How can a nanobody grip a surface where positively charged arginines and lysines lie beside nonpolar side chains? Charged groups are costly to strip of water, while nonpolar ones benefit from burial. This site on the ribonuclease P protein component from Verrucomicrobiota presents both. All structures here, and all verdicts on whether a swap strengthens, weakens or preserves binding, are computed rather than measured.

The target sequence is: MAAQTPERLRFGRDTRLKQGRDFARVRQQGQRLVIGCLIANWRPLAAECGSRLGVVTSRKVGSAVARNRARRLLREAFRLHQHELAQPLELVLVARPSIAGKGFADVEQDFLTTLRKAKLLK

The starting nanobody is: QWQLVESGGGLVQAGGSLRLSCTASGFTFSYYFMGWYRQTAGNEREWVAFILDQGSTGYADSVKGRFTISRDNAKNTVYLQMNSLKPEDTAVYYCAAEEEFFLNQSWGQGTPVTVSS

The two are predicted to dock like this:
Amino acid sequence: MAAQTPERLRFGRDTRLKQGRDFARVRQQGQRLVIGCLIANWRPLAAECGSRLGVVTSRKVGSAVARNRARRLLREAFRLHQHELAQPLELVLVARPSIAGKGFADVEQDFLTTLRKAKLLK
Amino acid sequence: QWQLVESGGGLVQAGGSLRLSCTASGFTFSYYFMGWYRQTAGNEREWVAFILDQGSTGYADSVKGRFTISRDNAKNTVYLQMNSLKPEDTAVYYCAAEEEFFLNQSWGQGTPVTVSS
């Protein structure tokens, strides 16, 4: 059962940052870039760890539907590309209000640009 | 314009409690993430706690279990309940309003807290 999805492609509750201390640890101990519709905050983890993702939205993004969509877009970008990371990360993605006007391709492009500029890709 | 006014600091014995308040004006309080930070002389400000616009909270490891952040949007106020205080908690405590999670912060003037041993 546990081996049905490659661990590197999994994104479930156990791979999510669940508490605000995790978010703030990443912000205070890690690095940050602002690229387009998102803000990325990250810190490296030991090689034996799996990467973890937290996603933050605010009411400035829009309605509950718009915020849920923003979260899905950011989680999907991470899910599709997490195997391309040079090392495991704690990563927090913050949706900026401009995400509300973007489709997945634009969000994905901003995410990949972030990874590239942050030198986080293999 | 934007104003954040902290209150509730003071001198307290170790093991005691204080409740800090921060009252905001000049912006739509319920749309902003709020946080508490603290600073000792010669050091950078240290994050203590945050509360998101939707109520989710987070705490630094050094205060987890002892401090509680809350907000009352009707009163434009964020609180920090500080229990089981230690001398290491001595600092000036600052309230912050944040548009984009640790970005574009607006700060109050701070309220000093001294915890005696």

Residues are numbered sequentially along each chain, without an antibody numbering scheme. Swaps are always in the binder, and each variant is built from and compared with the working design, the best so far.

Would F101S tighten or loosen the grip on the target? Loosen it, the prediction says. In the binder's CDR3 loop, F101 rests against V94 on a target strand. With serine there, no reliable bound arrangement emerges, probably because a small polar group cannot cover valine as a phenyl ring does. F101 stays.

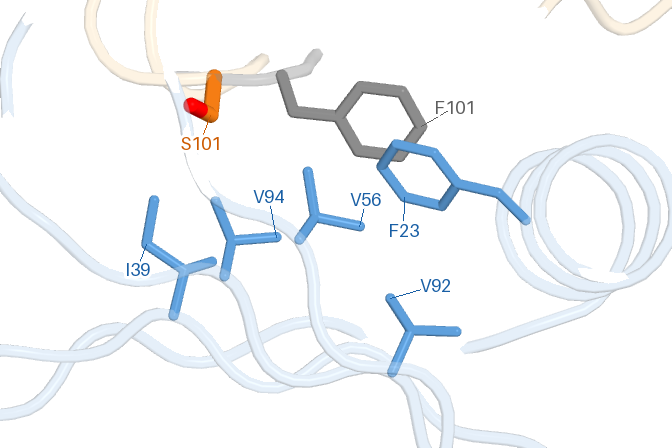
F101S is shown near target F23, I39, V56 and V94, with the old side chain gray, the new one orange and target residues blue. Here and below, any dashes link polar atoms that lie close in one sampled model; the text follows the consensus of the predictions, so the two can differ.

Does the L103G variant still hold onto the target as well as before? No, it is predicted to hold on far less well. L103 in CDR3 lies against the target's strand residues V34 and I39, and the glycine variant cannot be placed with confidence. Lost nonpolar packing and a floppier loop are both plausible causes. Leucine is kept.

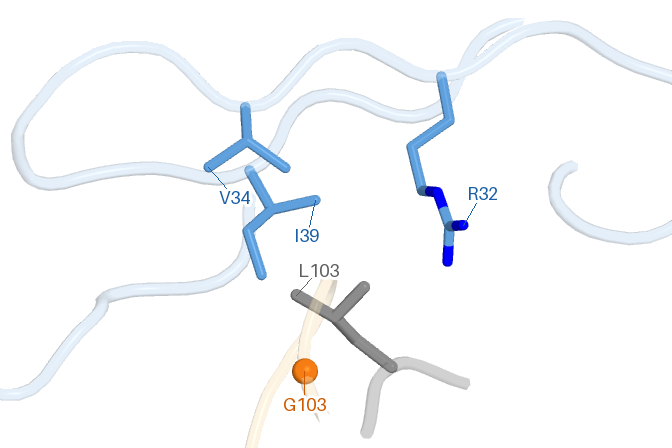
L103G is laid onto the earlier design's pose beside target R32, V34 and I39.

Gain, loss or no change from F101R? A large predicted loss. The ring that meets target V94 is gone, and the binder's placement again becomes uncertain. Arginine is large, so together with the serine result this suggests that the position needs nonpolar character and that bulk alone is insufficient. The starting sequence remains the working design.

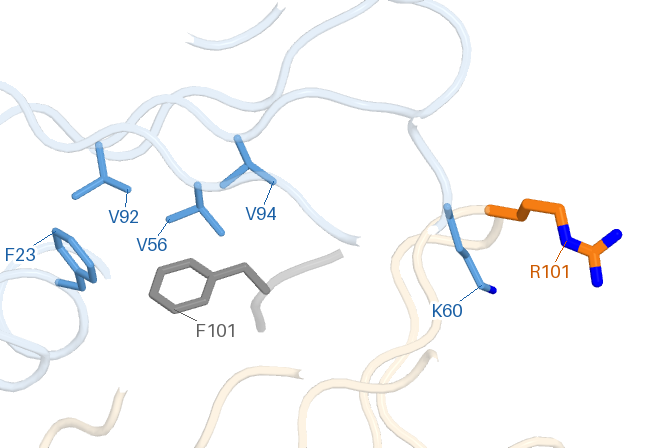
F101R is overlaid on the earlier pose among target F23, V56, K60 and V94.

Could you check whether Y59L+E99Y+F102L gives the target a stronger partner than the working design? Yes, a stronger one, as modelled. In CDR3, L102 keeps phenylalanine's contact with target R27 and its backbone hydrogen bond to target R32, and adds packing against that arginine and target N41. Binder Y99 trades a salt bridge to target K60 for packing against K60 and P97. In CDR2, L59 grazes target A24, where tyrosine has no steady contact. Leucine may fit better at 102, but no swap is tested alone. All three carry forward.

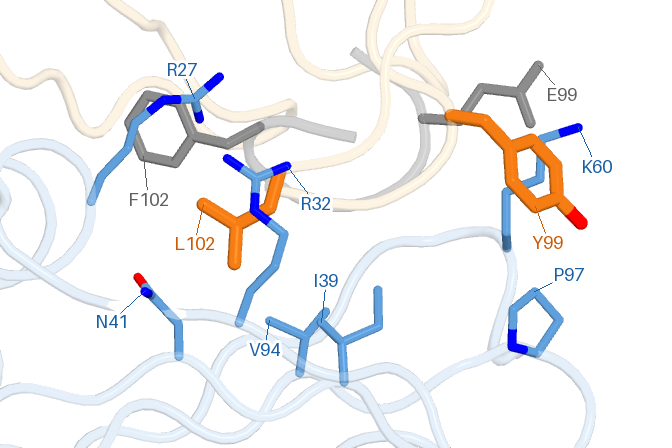
F102L and E99Y appear with target R27, R32, N41, K60 and P97.

True or false: Y99K+L102G would cost the binder some of its binding. True, predicted binding falls. G102 retains the backbone bond to target R32 but none of leucine's packing. K99 replaces tyrosine's packing on target K60 and P97 with a backbone hydrogen bond to K60. Either the emptied space or the positive charge added near a lysine could be responsible. Neither swap is kept.

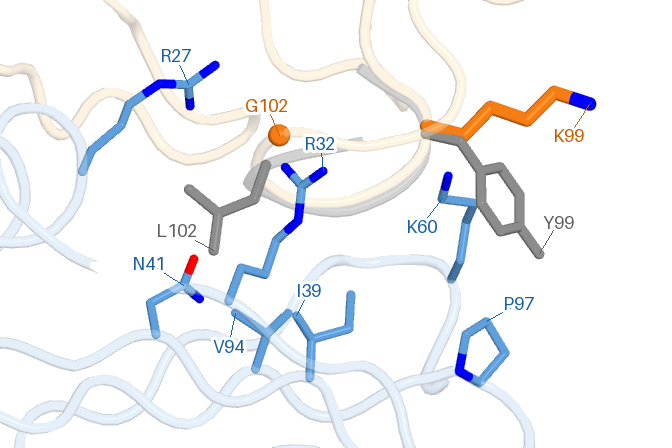
L102G and Y99K are drawn with target R27, R32, N41, K60 and P97.

Would F33H+Y99E tighten or loosen the grip? Tighten it, by prediction. Glutamate at 99 gives up target P97 but restores the salt bridge to target K60. In CDR1, the more polar H33 keeps phenylalanine's contact with target S58 and loses the one with target V56. Charge pairing is an appealing explanation, although histidine's share cannot be separated out. Both swaps join the working design.

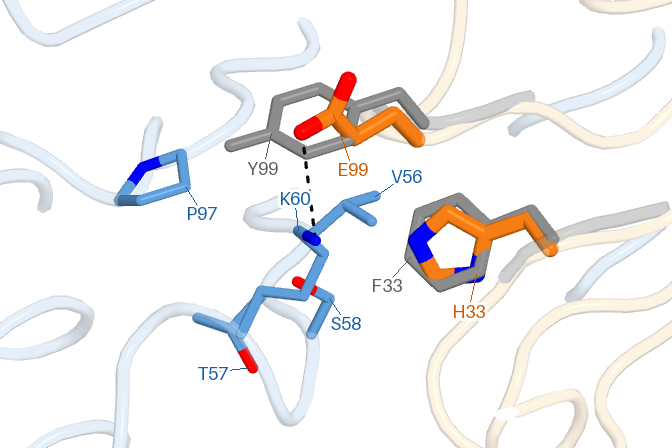
F33H and Y99E are shown with target V56, S58, K60 and P97.

Does the S30Y+L103I variant hold on as well as before? Yes, and it is expected to hold even better. In CDR1, S30 only brushes target R59, whereas tyrosine lies against that arginine and forms hydrogen bonds to it, one involving backbone. I103 covers target V34 and I39, as leucine does. Binder Y32 loses its hydrogen bond to target K60. An aromatic ring suits arginine's flat charged group, but either swap could contribute, and both are adopted.

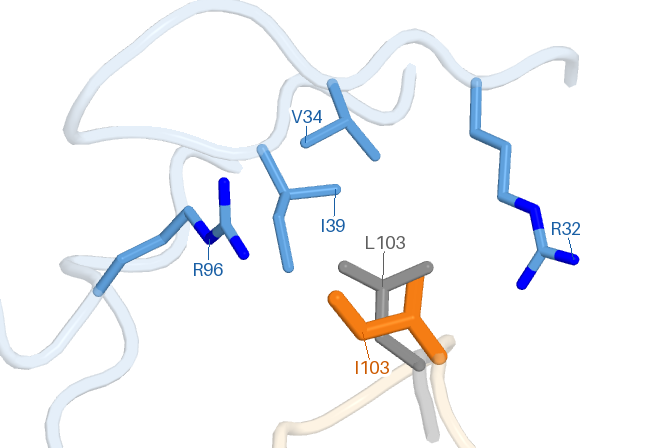
L103I is shown beside target R32, V34, I39 and R96.

Gain, loss or no change from L102Q? A large computed loss. Glutamine preserves the contacts with target R27 and R32, and hydrogen-bonds to target N41 where leucine packs against it. These contacts hardly explain so large a drop; perhaps the new bond fails to repay the cost of taking an amide out of water. L102 stays.

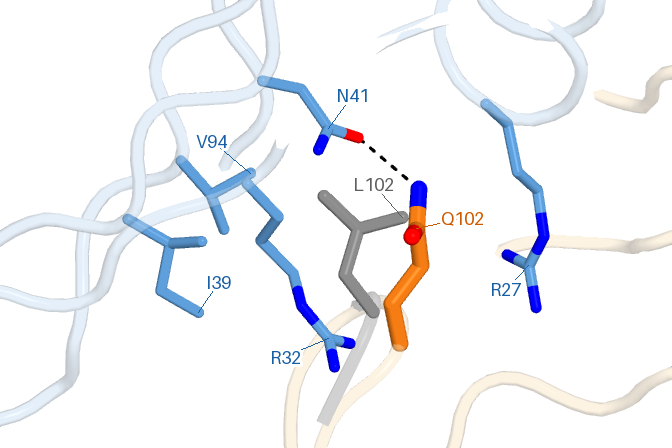
L102Q appears among target R27, R32, I39, N41 and V94.

Does E100Q give the target a stronger partner than the working design? No, a weaker one is predicted. In CDR3, E100 lies against target R96 and P97 and forms a salt bridge with the arginine. Glutamine keeps the packing but offers a neutral hydrogen bond instead. Since the two side chains are nearly the same shape, the charge probably matters. Glutamate is retained.

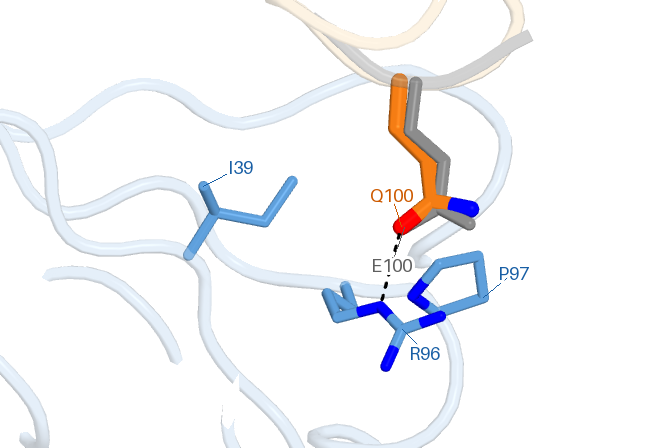
E100Q is drawn with target I39, R96 and P97.

True or false: E100Y+I103Q would cost the binder some binding. True, and the predicted cost is large. The swaps remove both the acid paired with target R96 and the hydrocarbon covering target V34 and I39. No trustworthy bound structure results, and the blame cannot be divided. Both are discarded.

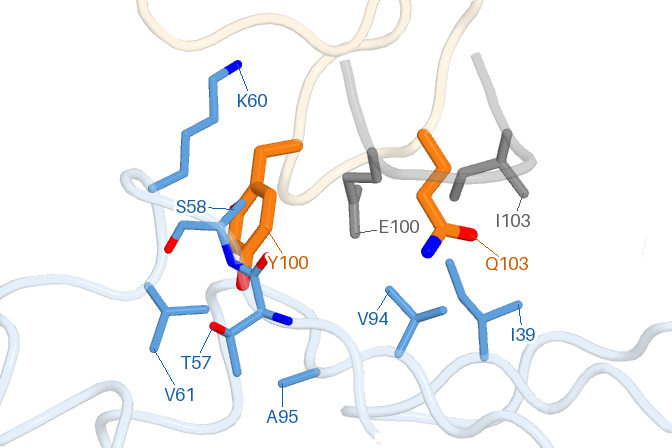
E100Y and I103Q are laid onto the earlier pose near target I39, S58, K60 and V94.

Would L59N+I103P tighten or loosen the grip? Loosen it greatly, as modelled. N59 still skims target A24, much as leucine does, but P103 leaves target V34 and I39 and finds no steady partner. Binder E100 also shifts its packing from target R96 and P97 to I39. Proline's constrained backbone may reshape CDR3, though asparagine could contribute to the loss. The working design is unchanged.

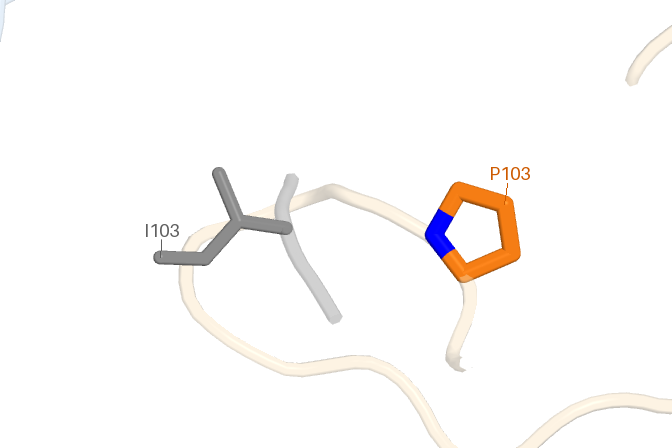
I103P is shown with the old binder laid onto the new pose and no target residue close enough to draw.

Does the G58L+E99P+I103M variant hold on as well as before? No, its predicted hold is much weaker. Binder G58 in CDR2 sits close to target G20 and A24, so leucine might crowd that helix. Proline removes the charge paired with target K60, and methionine replaces the branched side chain on target V34 and I39. The variant's placement is too uncertain to distinguish these causes, and it is set aside.

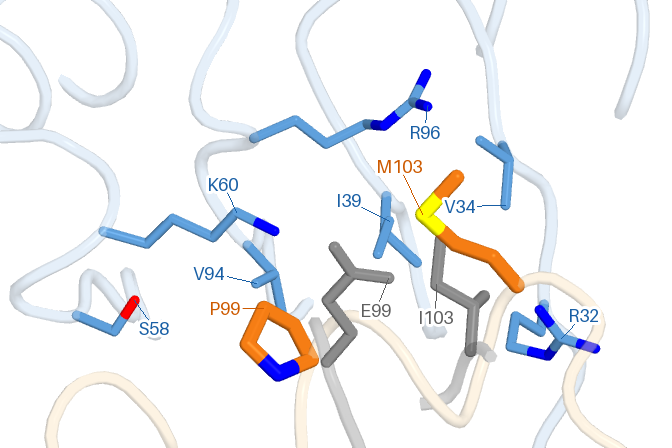
I103M and E99P appear with target V34, I39, K60 and R96.

Gain, loss or no change from S56M? A predicted gain. In CDR2, serine scarcely reaches target G20, while methionine settles against both G20 and F23 on the target helix. Binder F50 gives up its own contact with that glycine. The longer, flexible side chain probably buries nonpolar surface that serine cannot reach. M56 carries forward.

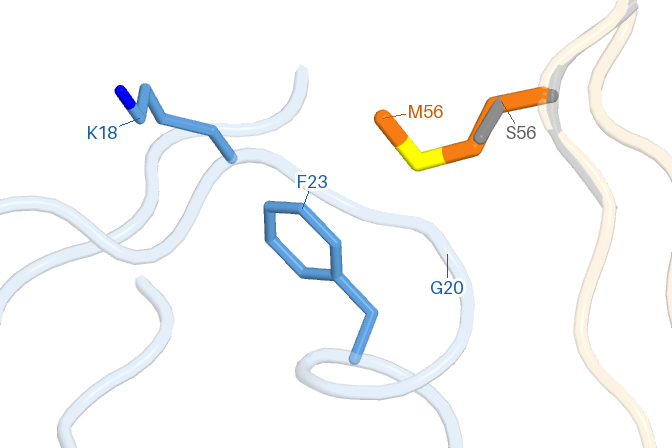
S56M is shown beside target K18, G20 and F23.

Could you check whether F101Q makes a stronger partner for the target? No, it makes a far weaker one by prediction. In the working design, F101 touches both target V56 and V94, whereas glutamine meets only V94. Like serine and arginine, it seems too polar for this patch. Phenylalanine stays.

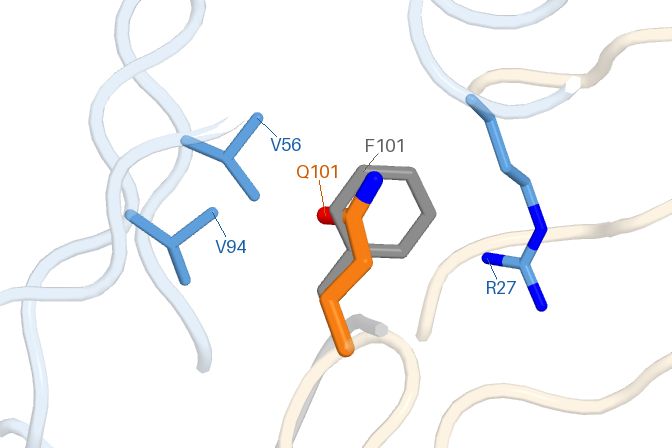
F101Q is drawn with target R27, V56 and V94.

True or false: Y32W would cost the binder some binding. False; predicted binding is about the same. Y32 in CDR1 leans on target K60, which tryptophan only brushes, and binder H33 loses its packing against target S58. Those contacts may contribute little. With no clear advantage to the swap, the working design keeps tyrosine.

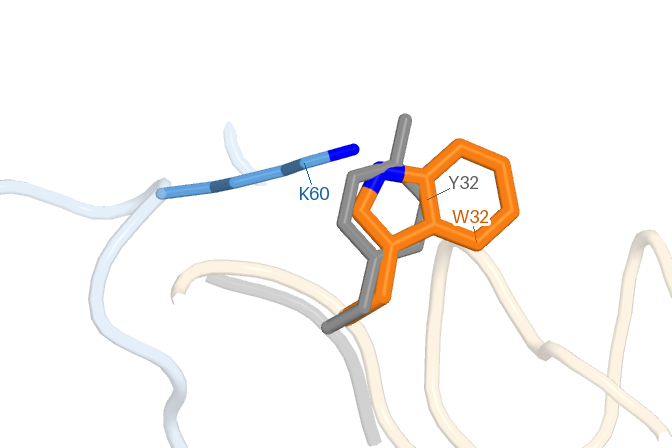
Y32W is shown next to target K60.

Would Y30W+F50Y+Q54D tighten or loosen the grip? Loosen it sharply, the prediction says. W30 keeps the packing and backbone bond with target R59 but loses tyrosine's other hydrogen bond. In CDR2, Y50 retains packing on target F23, A24 and R27 and adds hydrogen bonds to the target backbone at G20 and A24. Of glutamine's faint contacts, D54 keeps only target R59. The salt bridge from binder E99 to target K60 also disappears. The new bonds apparently cannot offset the losses, although no single swap can be blamed. None is kept.

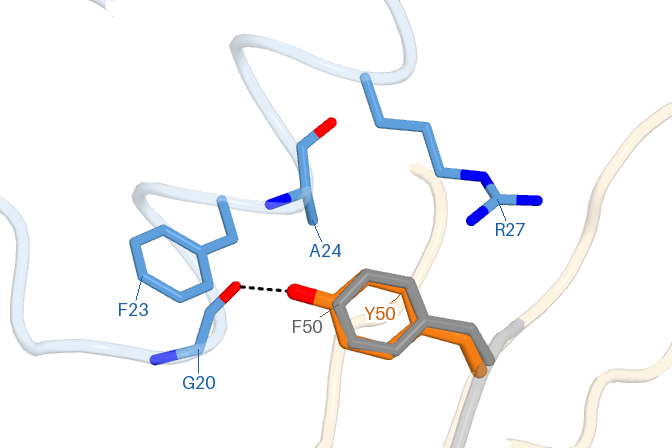
F50Y appears with target G20, F23, A24 and R27.

The best design of the series carries S30Y+F33H+S56M+Y59L+F102L+L103I and is predicted to bind far better than the start, with a confidently modelled interface.

Its sequence is: QWQLVESGGGLVQAGGSLRLSCTASGFTFYYYHMGWYRQTAGNEREWVAFILDQGMTGLADSVKGRFTISRDNAKNTVYLQMNSLKPEDTAVYYCAAEEEFLINQSWGQGTPVTVSS

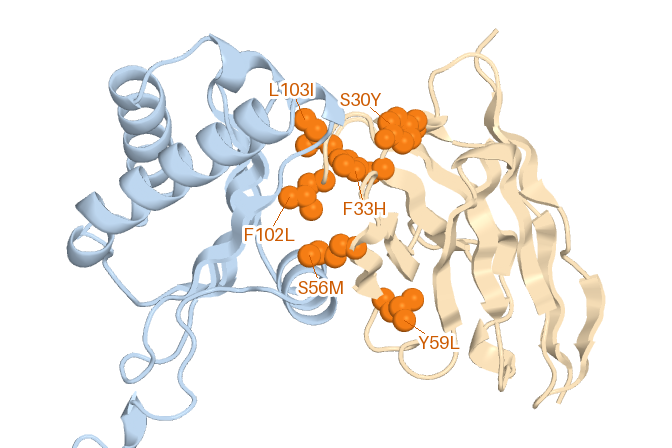
The whole final complex shows the target in pale blue and the binder in pale orange, with side chains that differ from the start as orange spheres.

The predictions favor a CDR3 with a nonpolar stretch facing the target's strands: phenylalanine at 101 for target V56 and V94, leucine at 102 for target R32 and N41 and the helical R27, and isoleucine or leucine at 103 for target V34 and I39. Beside this stretch they favor acids. The evidence is clearest for binder E100 with target R96, while binder E99 pairs with target K60 and the untested binder E98 with target R27.

Outside CDR3, they favor a long nonpolar side chain such as methionine at binder 56, on the target helix that binder W47 and F50 also cover. Tyrosine at 30 appears to suit target R59, though it is never tested alone. The predictions argue against polar or charged side chains at 101, glutamine at 102, glycine at 103 and removing the charge at 100. Combined swaps also cast doubt on glycine or proline elsewhere in this loop, and a new hydrogen bond should not be assumed to replace lost packing or a salt bridge.